# Substitutions in a nanobody designed against a Bacillales nucleotidyltransferase

Target, a nucleotidyltransferase from Bacillales: MLLDEIEKDKDNILDIFDRYGASNVRIMGSVSKREETELSDIDFVVTLYKLPDGKSDLVRYMGLLKDLESYFKRNIDLADEEQICTMYRKALSEAYHLER

Starting nanobody (numbered sequentially along the chain): QVQLVESGGGLVQAGGSLRLSCAVSGRTFSIIGPGWFRQAPGKEREFVATIWGKLGFTLYADSVKGRFTISRDTAKNMVFLQMNSLKIEDTALYYCAVVTREISDDDDYYDYKYYWGQGTQVTVSS

This is the structural model for those sequences.
């Protein structure tokens, strides 16, 4: 399943997040439950280091998203834990933690 | 291939409120990250707010945090911007925008493209 492939290559994957100052990487959704198909998104939730001007946050978010899409060749859903909808916070407590 | 129609702009006194709406139609299945931008005369277009992905990740420009709220109705392909405590410096032409993802042949997996509405004018008077 995709989680096993991710764990095998996790140092390279976490390096992508590190380039953008994103930490505390978690996987949610079907991938975290080992229920994904070849068409499933990968749902990532992270802690992003915040910059004061807001514009840098959007550019950083888009850059990280594009690099993950290029790496995985899949649709990526990416969110900052502080900015996700409240209704997903309980599901976040059940997320798969990707750690070195 | 994507069409956006804004509404809800107008003239309002400082401290007042307006609610902008954006109807999105056309090929909506590849759309990610609807948002709002604005452009004042003589200035560059600036980001206001976005609501991204199925998780509903929201991001706001610092200048509007706590005063503006982005929301959406995905069943109706509608995006909204509730603007409270309006200031004279909020005067601008407000654009709805969406981003589409298209398969790319180069190093990027997707090419991203923005589609823009015609804009709705918001004018805040003292």
């Amino acid at each position: 399943m995709l989680l096993d492939e991710i764990e095998k290559d996790k140092d390279n994957i976490l390096d992508i997040f590190d380039r953008y100052g994103a930490s505390n990487v978690r996987i949610m959704g079907s991938v975290s439950k080992r229920e994904e198909t070849e068409l499933s998104d990968i749902d990532f939730v992270v802690t992003l280091y915040k910059l004061p001007d807001g514009k840098s946050d959007l550019v950083r978010y888009m850059g990280l998203l594009k690099d993950l899409e290029s790496y995985f060749k899949r649709n990526i859903d990416l969110a900052d834990e502080e900015q996700i909808c409240t209704m997903y916070r309980k599901a976040l407590s059940e997320a798969y933690h990707l750690e070195r | 291939q994507v069409q956006l129609v804004e509404s809800g702009g107008g003239l309002v006194q400082a401290g007042g409120s307006l609610r902008l709406s954006c109807a999105v139609s056309g090929r909506t299945f590849s759309i990610i990250g609807p948002g709002w931008f604005r452009q004042a005369p003589g200035k560059e277009r600036e980001f206001v707010a976005t609501i991204w992905g199925k998780l509903g990740f929201t991001l706001y420009a610092d200048s509007v945090k706590g005063r503006f709220t982005i929301s959406r109705d995905t069943a109706k392909n509608m995006v909204f911007l509730q603007m409270n405590s309006l200031k004279i410096e909020d005067t601008a032409l407000y654009y709805c925008a969406v981003v589409t993802r298209e398969i790319s042949d180069d190093d990027d997996y997707y090419d991203y493209k923005y589609y823009w509405g015609q804009g709705t004018q918001v004018t805040v008077s003292s």

All structures and binding effects are computational predictions, and none was measured experimentally.

## 1. Leu59Asn + Asp108Leu

Predicted affinity following Leu59Asn + Asp108Leu decreased relative to the starting design. Binder Leu59 in CDR2 had rested against the target's helical Asp57 and Leu58, while Asp108 in CDR3 had formed a salt bridge with target Lys66. The candidate could not be placed reliably on the target. Losing either the hydrophobic contact or the charge pair might have been responsible.

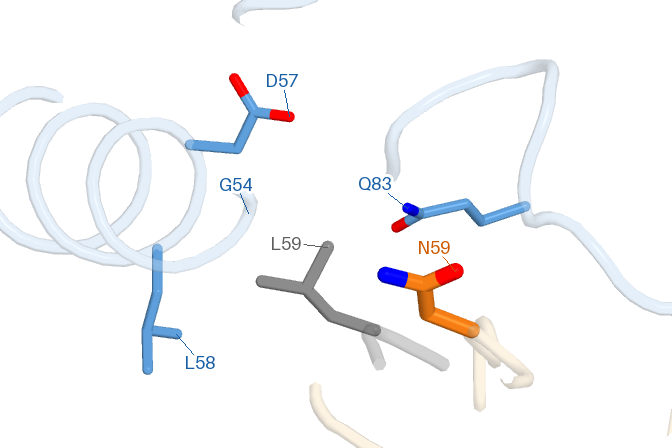
Leu59Asn near target Asp57, Leu58 and Gln83, with the old side chain gray, the new one orange and target residues blue. Throughout, dashed lines are the polar contacts of just the one model drawn; a bond that most other predictions lack is treated as absent in the text.

## 2. Leu55Phe + Arg101Thr

Leu55Phe + Arg101Thr produced looser predicted binding than the starting design. Binder Leu55 in CDR2 had touched target Ala79 and Tyr88, and Arg101 in CDR3 had paired with target Glu69 and lain against Asn75. Threonine is short and uncharged and cannot replace that salt bridge. With no dependable model of the complex, however, neither substitution could be singled out.

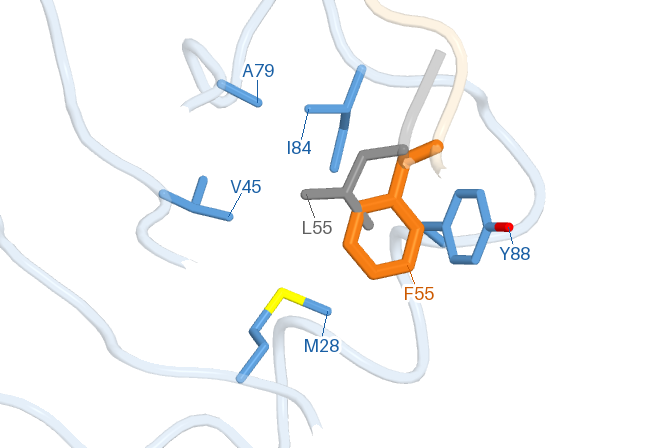
Leu55Phe, superposed on the earlier pose, near target Met28, Ala79 and Tyr88.

## 3. Tyr110Arg

Predicted affinity following Tyr110Arg turned out higher than for the starting design. Binder Tyr110 in CDR3 had contacted target Glu69 and hydrogen-bonded to Asn75. Arginine kept both interactions and added a salt bridge to Glu69, while binder Arg101 gained a hydrogen bond to the backbone of target Ile76. Positive charge beside the glutamate plausibly helped, and this candidate became the best design so far.

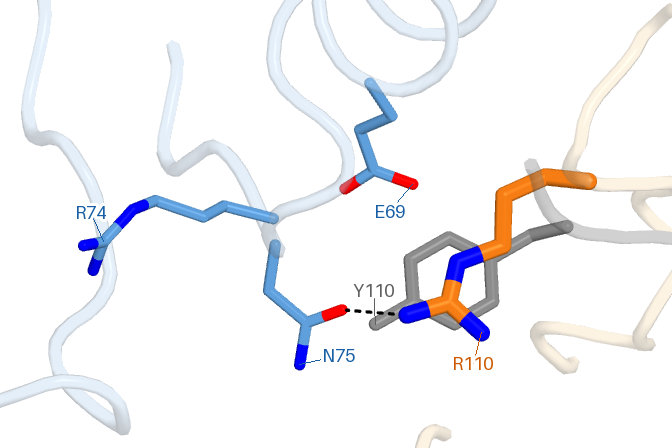
Tyr110Arg with target Glu69, Arg74 and Asn75.

## 4. Trp52Leu + Leu55Phe

Carrying Trp52Leu + Leu55Phe, the binder formed a stronger predicted interaction than the best design so far. In CDR2, Trp52 had covered target Leu58, Tyr61, Met62 and Leu65, whereas leucine reached only Tyr61; binder Ile32 picked up Met62 and Leu65. At binder position 55, leucine had contacted target Asp77 and Tyr88, and phenylalanine extended this to Met28, Asp43, Ala79 and Ile84. The ring may have filled this site more completely, although its effect was not isolated. Both substitutions were retained.

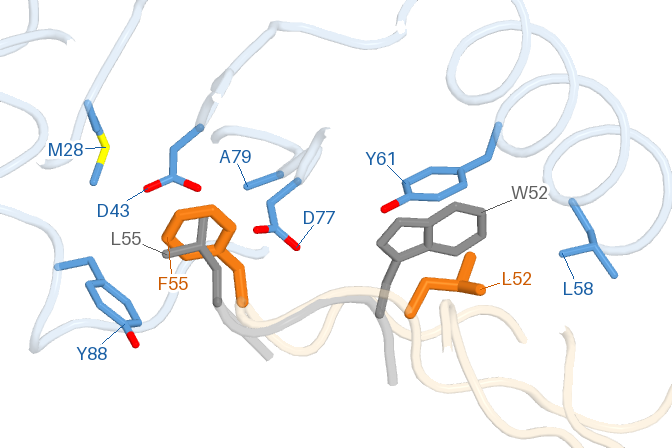
Trp52Leu + Leu55Phe with target Met28, Asp43, Tyr61, Asp77, Ala79 and Tyr88.

## 5. Phe57Gly + Arg110Tyr

In the presence of Phe57Gly + Arg110Tyr, predicted binding appeared diminished against the best design so far. Binder Phe57 in CDR2 had lain against target Tyr61, Asp80 and Gln83; glycine, lacking a side chain, only grazed Gln83 and Ile84. Binder Arg110 had by now been making little contact, and tyrosine regained Glu69 and Asn75 on the target. Lost packing at position 57 was a plausible but unisolated cause, and neither substitution was kept.

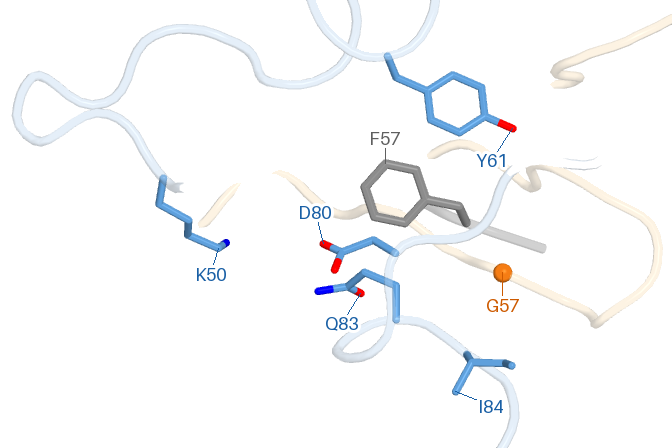
Phe57Gly with target Tyr61, Asp80, Gln83 and Ile84.

## 6. Phe57Leu

With Phe57Leu, predicted binding came out stronger than for the best design so far. Leucine kept the contacts with target Tyr61 and Asp80 and traded Gln83 for the strand residue Ala79. Binder Phe37 and Leu59 also gained contacts with target Leu58 and Tyr61, respectively. A compact hydrophobic side chain apparently fitted between helix and strand better than a ring, and Leu57 was carried forward.

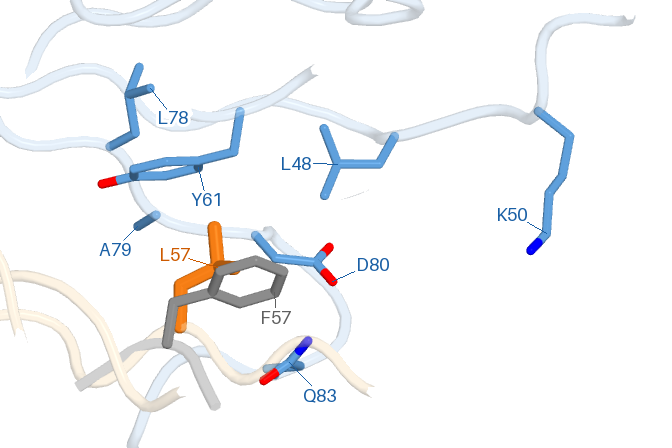
Phe57Leu with target Tyr61, Ala79, Asp80 and Gln83.

## 7. Thr58Arg + Val99Ile

Predicted affinity following Thr58Arg + Val99Ile increased over the best design so far. At binder position 58 in CDR2, arginine preserved the backbone hydrogen bond to target Gln83 but lost threonine's side-chain bond. In CDR3, Val99 had scarcely reached target Met62, and the larger isoleucine packed against it. That added hydrophobic contact may have contributed, but the substitutions were only examined together. Both were adopted.

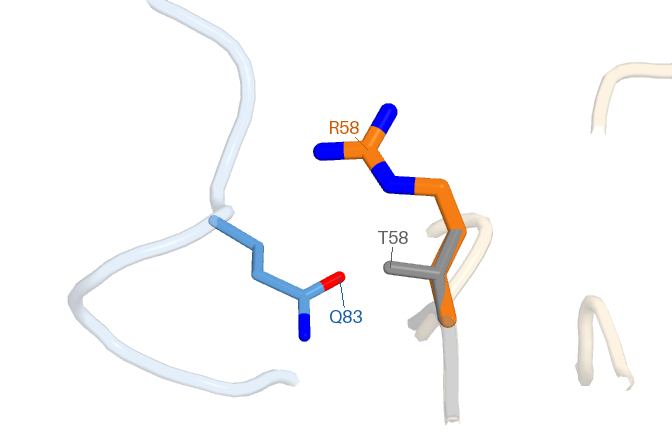
Thr58Arg with target Gln83.

## 8. Asp108Leu

Asp108Leu produced predicted binding equivalent to the best design so far and was not kept. Binder Asp108 now only brushed target Lys66, so there was no salt bridge to lose. Leu108 hydrogen-bonded to target Lys73 through its backbone, which needs no particular side chain. This tolerance pointed toward Leu59Asn as the liability in candidate 1, although the background had since changed.

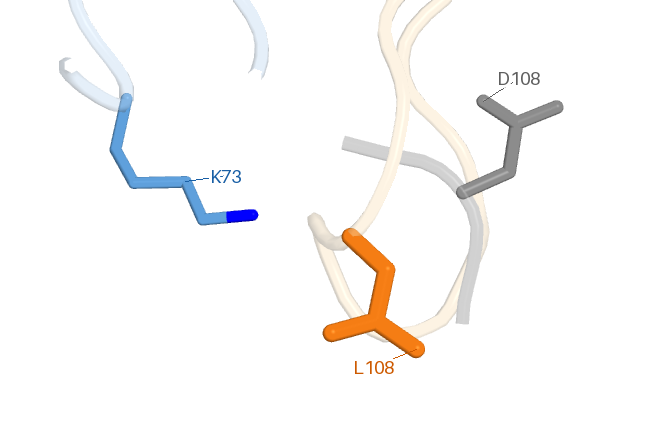
Asp108Leu near target Lys73, with the earlier binder superposed on the new pose.

## 9. Tyr109Glu

Predicted affinity following Tyr109Glu turned out essentially unchanged from the best design so far. Binder Tyr109 in CDR3 had leaned on Lys73 in a target loop. Glutamate made only marginal contact with that lysine and formed no salt bridge despite its opposite charge. The aromatic contact thus seemed dispensable, though Tyr109 stayed in place.

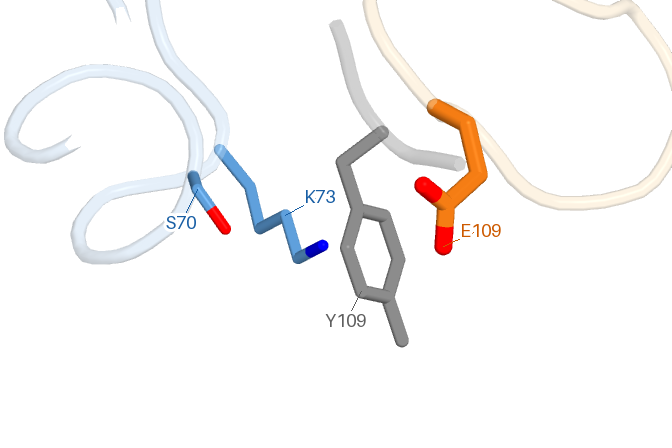
Tyr109Glu with target Ser70 and Lys73.

## 10. Ser30Asn

Carrying Ser30Asn, the binder formed a predicted interaction that matched that of the best design so far. Binder Ser30 in CDR1 had made no consistent contact, whereas the longer asparagine hydrogen-bonded to target Asn75. Such a bond may gain little when it merely replaces bonds to water, and several CDR3 contacts shifted as well. The substitution was not adopted.

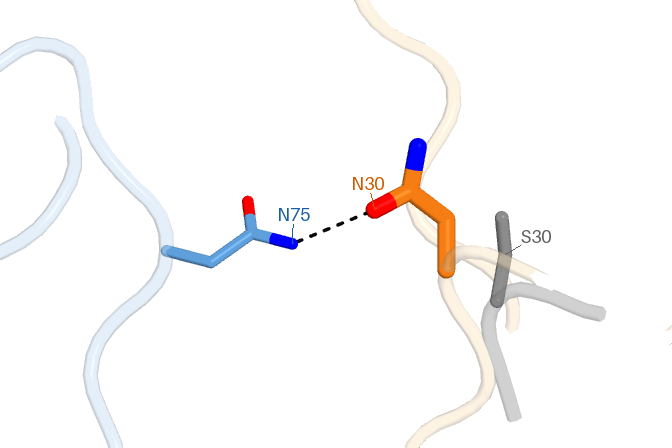
Ser30Asn with target Asn75.

## 11. Gly53Ser + Phe55Leu

In the presence of Gly53Ser + Phe55Leu, predicted binding appeared greatly diminished against the best design so far. Binder Gly53 in CDR2 had hardly touched target Asp77; serine hydrogen-bonded to Asp77 and the Leu78 backbone and contacted Ala79. Binder Leu55 lost the ring's contacts with target Met28 and Asp77 but gained a backbone bond to Cys85. Reduced packing or crowding by serine may have outweighed the new hydrogen bonds. Both substitutions were discarded.

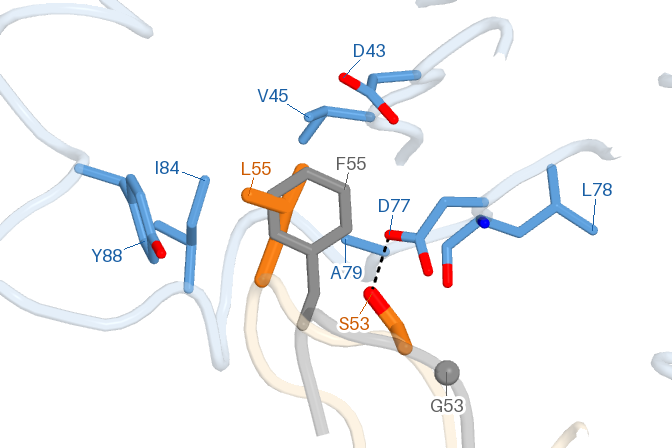
Gly53Ser + Phe55Leu with target Asp43, Asp77, Leu78, Ala79 and Tyr88.

## 12. Pro34Ser + Leu52Asn

With Pro34Ser + Leu52Asn, predicted binding came out stronger than for the best design so far. Neither proline nor serine at binder position 34 in CDR1 touched the target steadily, and Asn52 contacted target Tyr61 as leucine had. Elsewhere, binder Lys54 regained a backbone hydrogen bond to target Asp77, while other contacts came and went. The direct contacts did not explain the gain, which may have reflected loop conformation. Both substitutions were carried forward.

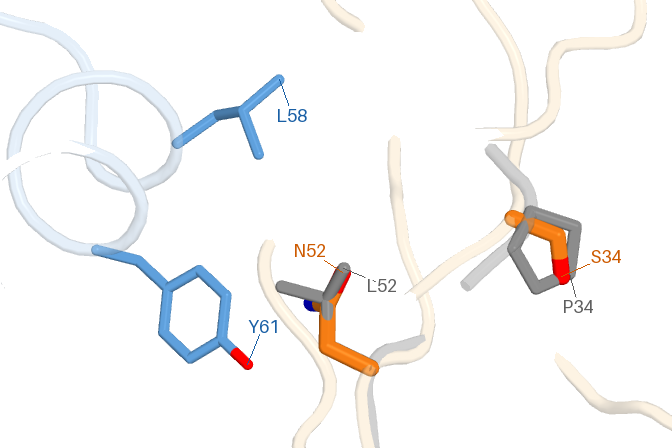
Pro34Ser + Leu52Asn near target Leu58 and Tyr61.

## 13. Leu57Tyr + Tyr114Val

Predicted affinity following Leu57Tyr + Tyr114Val decreased sharply relative to the best design so far. Binder Leu57 had nestled among target Leu48, Tyr61, Leu78, Ala79 and Asp80. Tyrosine kept only Ala79 and lay against Gln83 and Ile84 instead. In CDR3, Tyr114 had skimmed target Leu58 and Met62, and valine packed against Met62. A poor fit for the ring would agree with candidate 6, but Tyr114Val could also have contributed. Neither was retained.

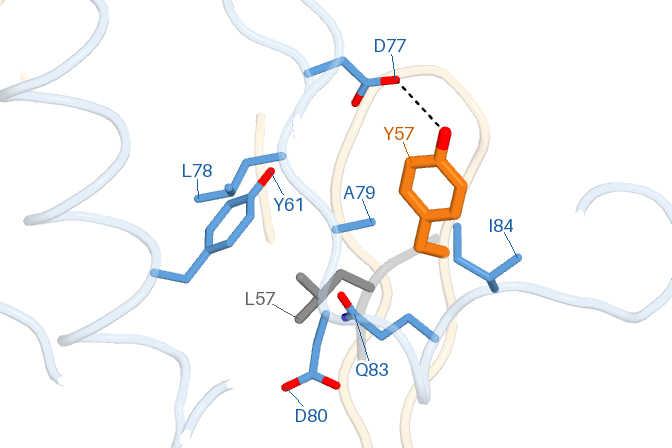
Leu57Tyr with target Tyr61, Leu78, Ala79, Asp80, Gln83 and Ile84.

## 14. Arg101Tyr

Arg101Tyr produced much looser predicted binding than the best design so far and was dropped. Binder Arg101 had lain along target Glu69 and Asn75, forming a salt bridge with the glutamate. Tyrosine offered bulk and a hydroxyl but no charge, and no reliable binding orientation emerged. This single substitution suggested that the interface depended heavily on the arginine.

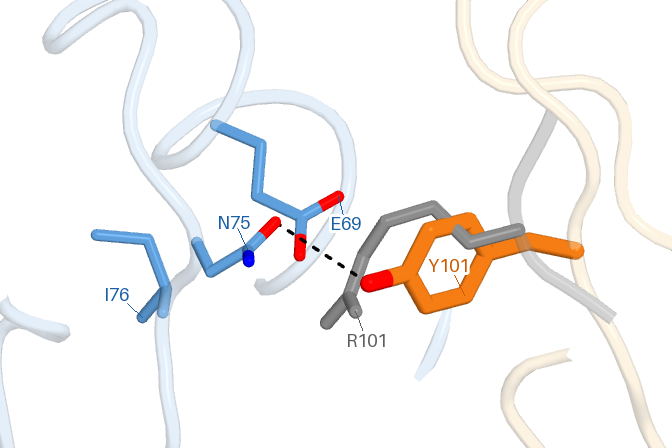
Arg101Tyr near target Glu69, Asn75 and Ile76.

## 15. Leu59Asn + Arg101Lys

Predicted affinity following Leu59Asn + Arg101Lys turned out far lower than for the best design so far. Binder Leu59 had contacted target Asp57, Leu58 and Tyr61, a largely hydrophobic setting likely to disfavor asparagine. Lysine preserved the charge that Arg101 had presented to target Glu69, but lacks its broad guanidinium group. The modelled placement was uncertain, and the pairing left open whether lysine alone would suffice. Both substitutions were set aside.

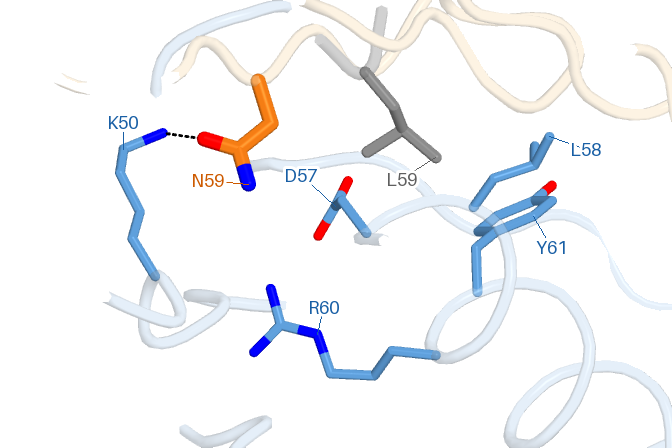
Leu59Asn near target Asp57, Leu58 and Tyr61.

## 16. Arg101Ile

Carrying Arg101Ile, the binder formed a far weaker predicted interaction than the best design so far. Short, branched and nonpolar, isoleucine could not pair with target Glu69 and was unlikely to reproduce arginine's reach along Asn75. Again the complex could not be modelled with confidence. Hydrophobic bulk appeared to be no replacement for Arg101, which was kept.

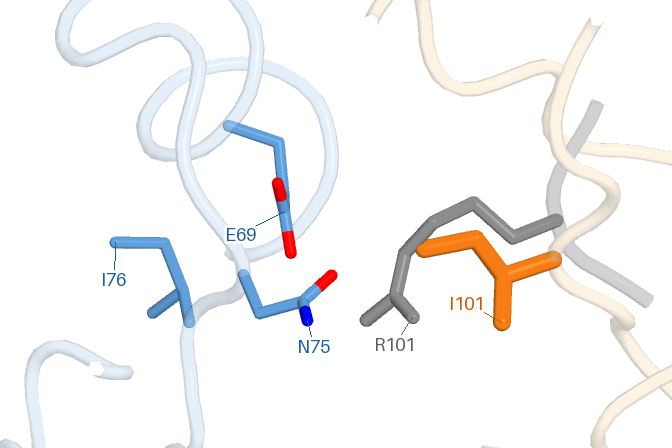
Arg101Ile near target Glu69, Asn75 and Ile76.

## 17. Tyr112Phe

In the presence of Tyr112Phe, predicted binding appeared unaffected relative to the best design so far. Binder Tyr112 in CDR3 had covered target Met62, Leu65 and Lys66 and hydrogen-bonded to Glu69. Phenylalanine preserved the packing without that bond, while binder Arg101 gained a hydrogen bond to target Asn75. The hydroxyl therefore seemed optional, although tyrosine was retained.

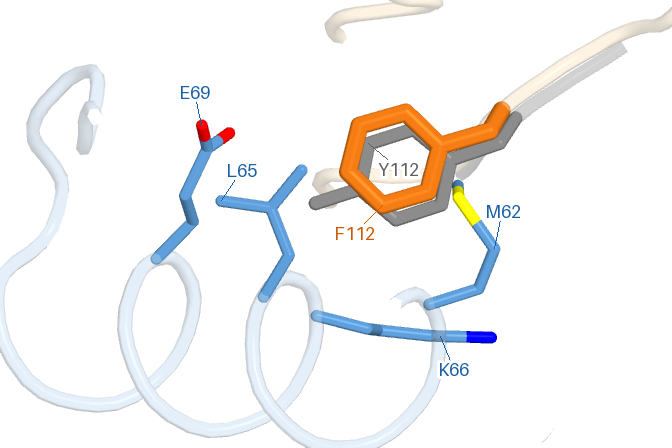
Tyr112Phe with target Met62, Leu65, Lys66 and Glu69.

## 18. Asn52Phe

With Asn52Phe, predicted binding came out about equal to the best design so far. Binder Asn52 had touched only target Tyr61, and phenylalanine added Leu58 and Met62. However, binder Ile32, Lys54 and Leu57 lost interactions with target Met62, Asp77 and Leu48, respectively. The ring seemed to redistribute contacts without net benefit and was not adopted.

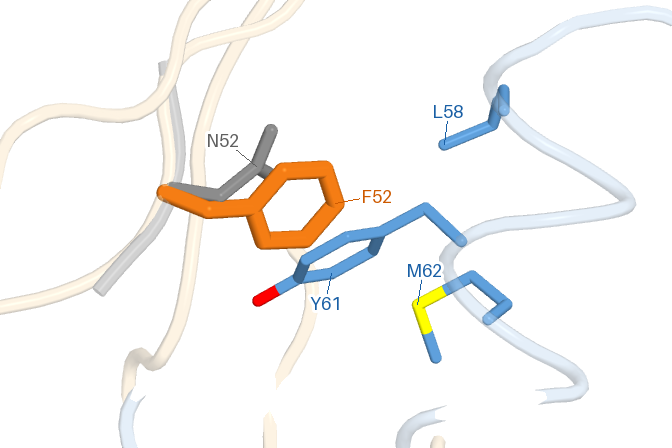
Asn52Phe with target Leu58, Tyr61 and Met62.

## Final design and target preferences

Candidate 12 was the best design overall, with a confidently modelled interface and much stronger predicted binding than the starting nanobody. Its net substitutions were Pro34Ser + Trp52Asn + Leu55Phe + Phe57Leu + Thr58Arg + Val99Ile + Tyr110Arg.

Final sequence: QVQLVESGGGLVQAGGSLRLSCAVSGRTFSIIGSGWFRQAPGKEREFVATINGKFGLRLYADSVKGRFTISRDTAKNMVFLQMNSLKIEDTALYYCAVITREISDDDDYRDYKYYWGQGTQVTVSS

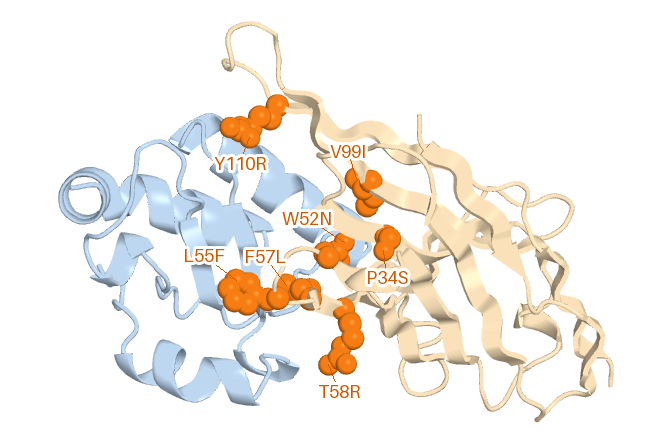
The final complex, with the target pale blue, the binder pale orange and side chains that differ from the start shown as orange spheres.

The predictions favored hydrophobic coverage of the target helix bearing Leu58, Tyr61, Met62 and Leu65, supplied by binder Ile32, Phe37, Phe47, Leu59, Ile99 and an aromatic ring at 112. Beside it, binder position 57 preferred leucine to phenylalanine. The site around target Met28, Ala79 and Tyr88 accommodated binder Phe55, whose benefit was never isolated, while neighboring Lys54 paired with target Asp43.

At the polar patch around target Glu69 and Asn75, the predictions favored binder Arg101 most clearly. Arginine also improved on tyrosine at 110, although it ended up hydrogen-bonded to the target's Lys73–Asn75 loop without its initial salt bridge. Binder positions 30, 52, 108 and 109 tolerated the alternatives examined.

The predictions argued against uncharged replacements for binder Arg101 and, less conclusively because they occurred only in pairs, against Asn59, glycine or tyrosine at 57, and Ser53 combined with Leu55. Extra hydrogen bonds alone did not reliably improve predicted binding; well-fitted hydrophobic side chains and an arginine paired with target Glu69 appeared to matter more.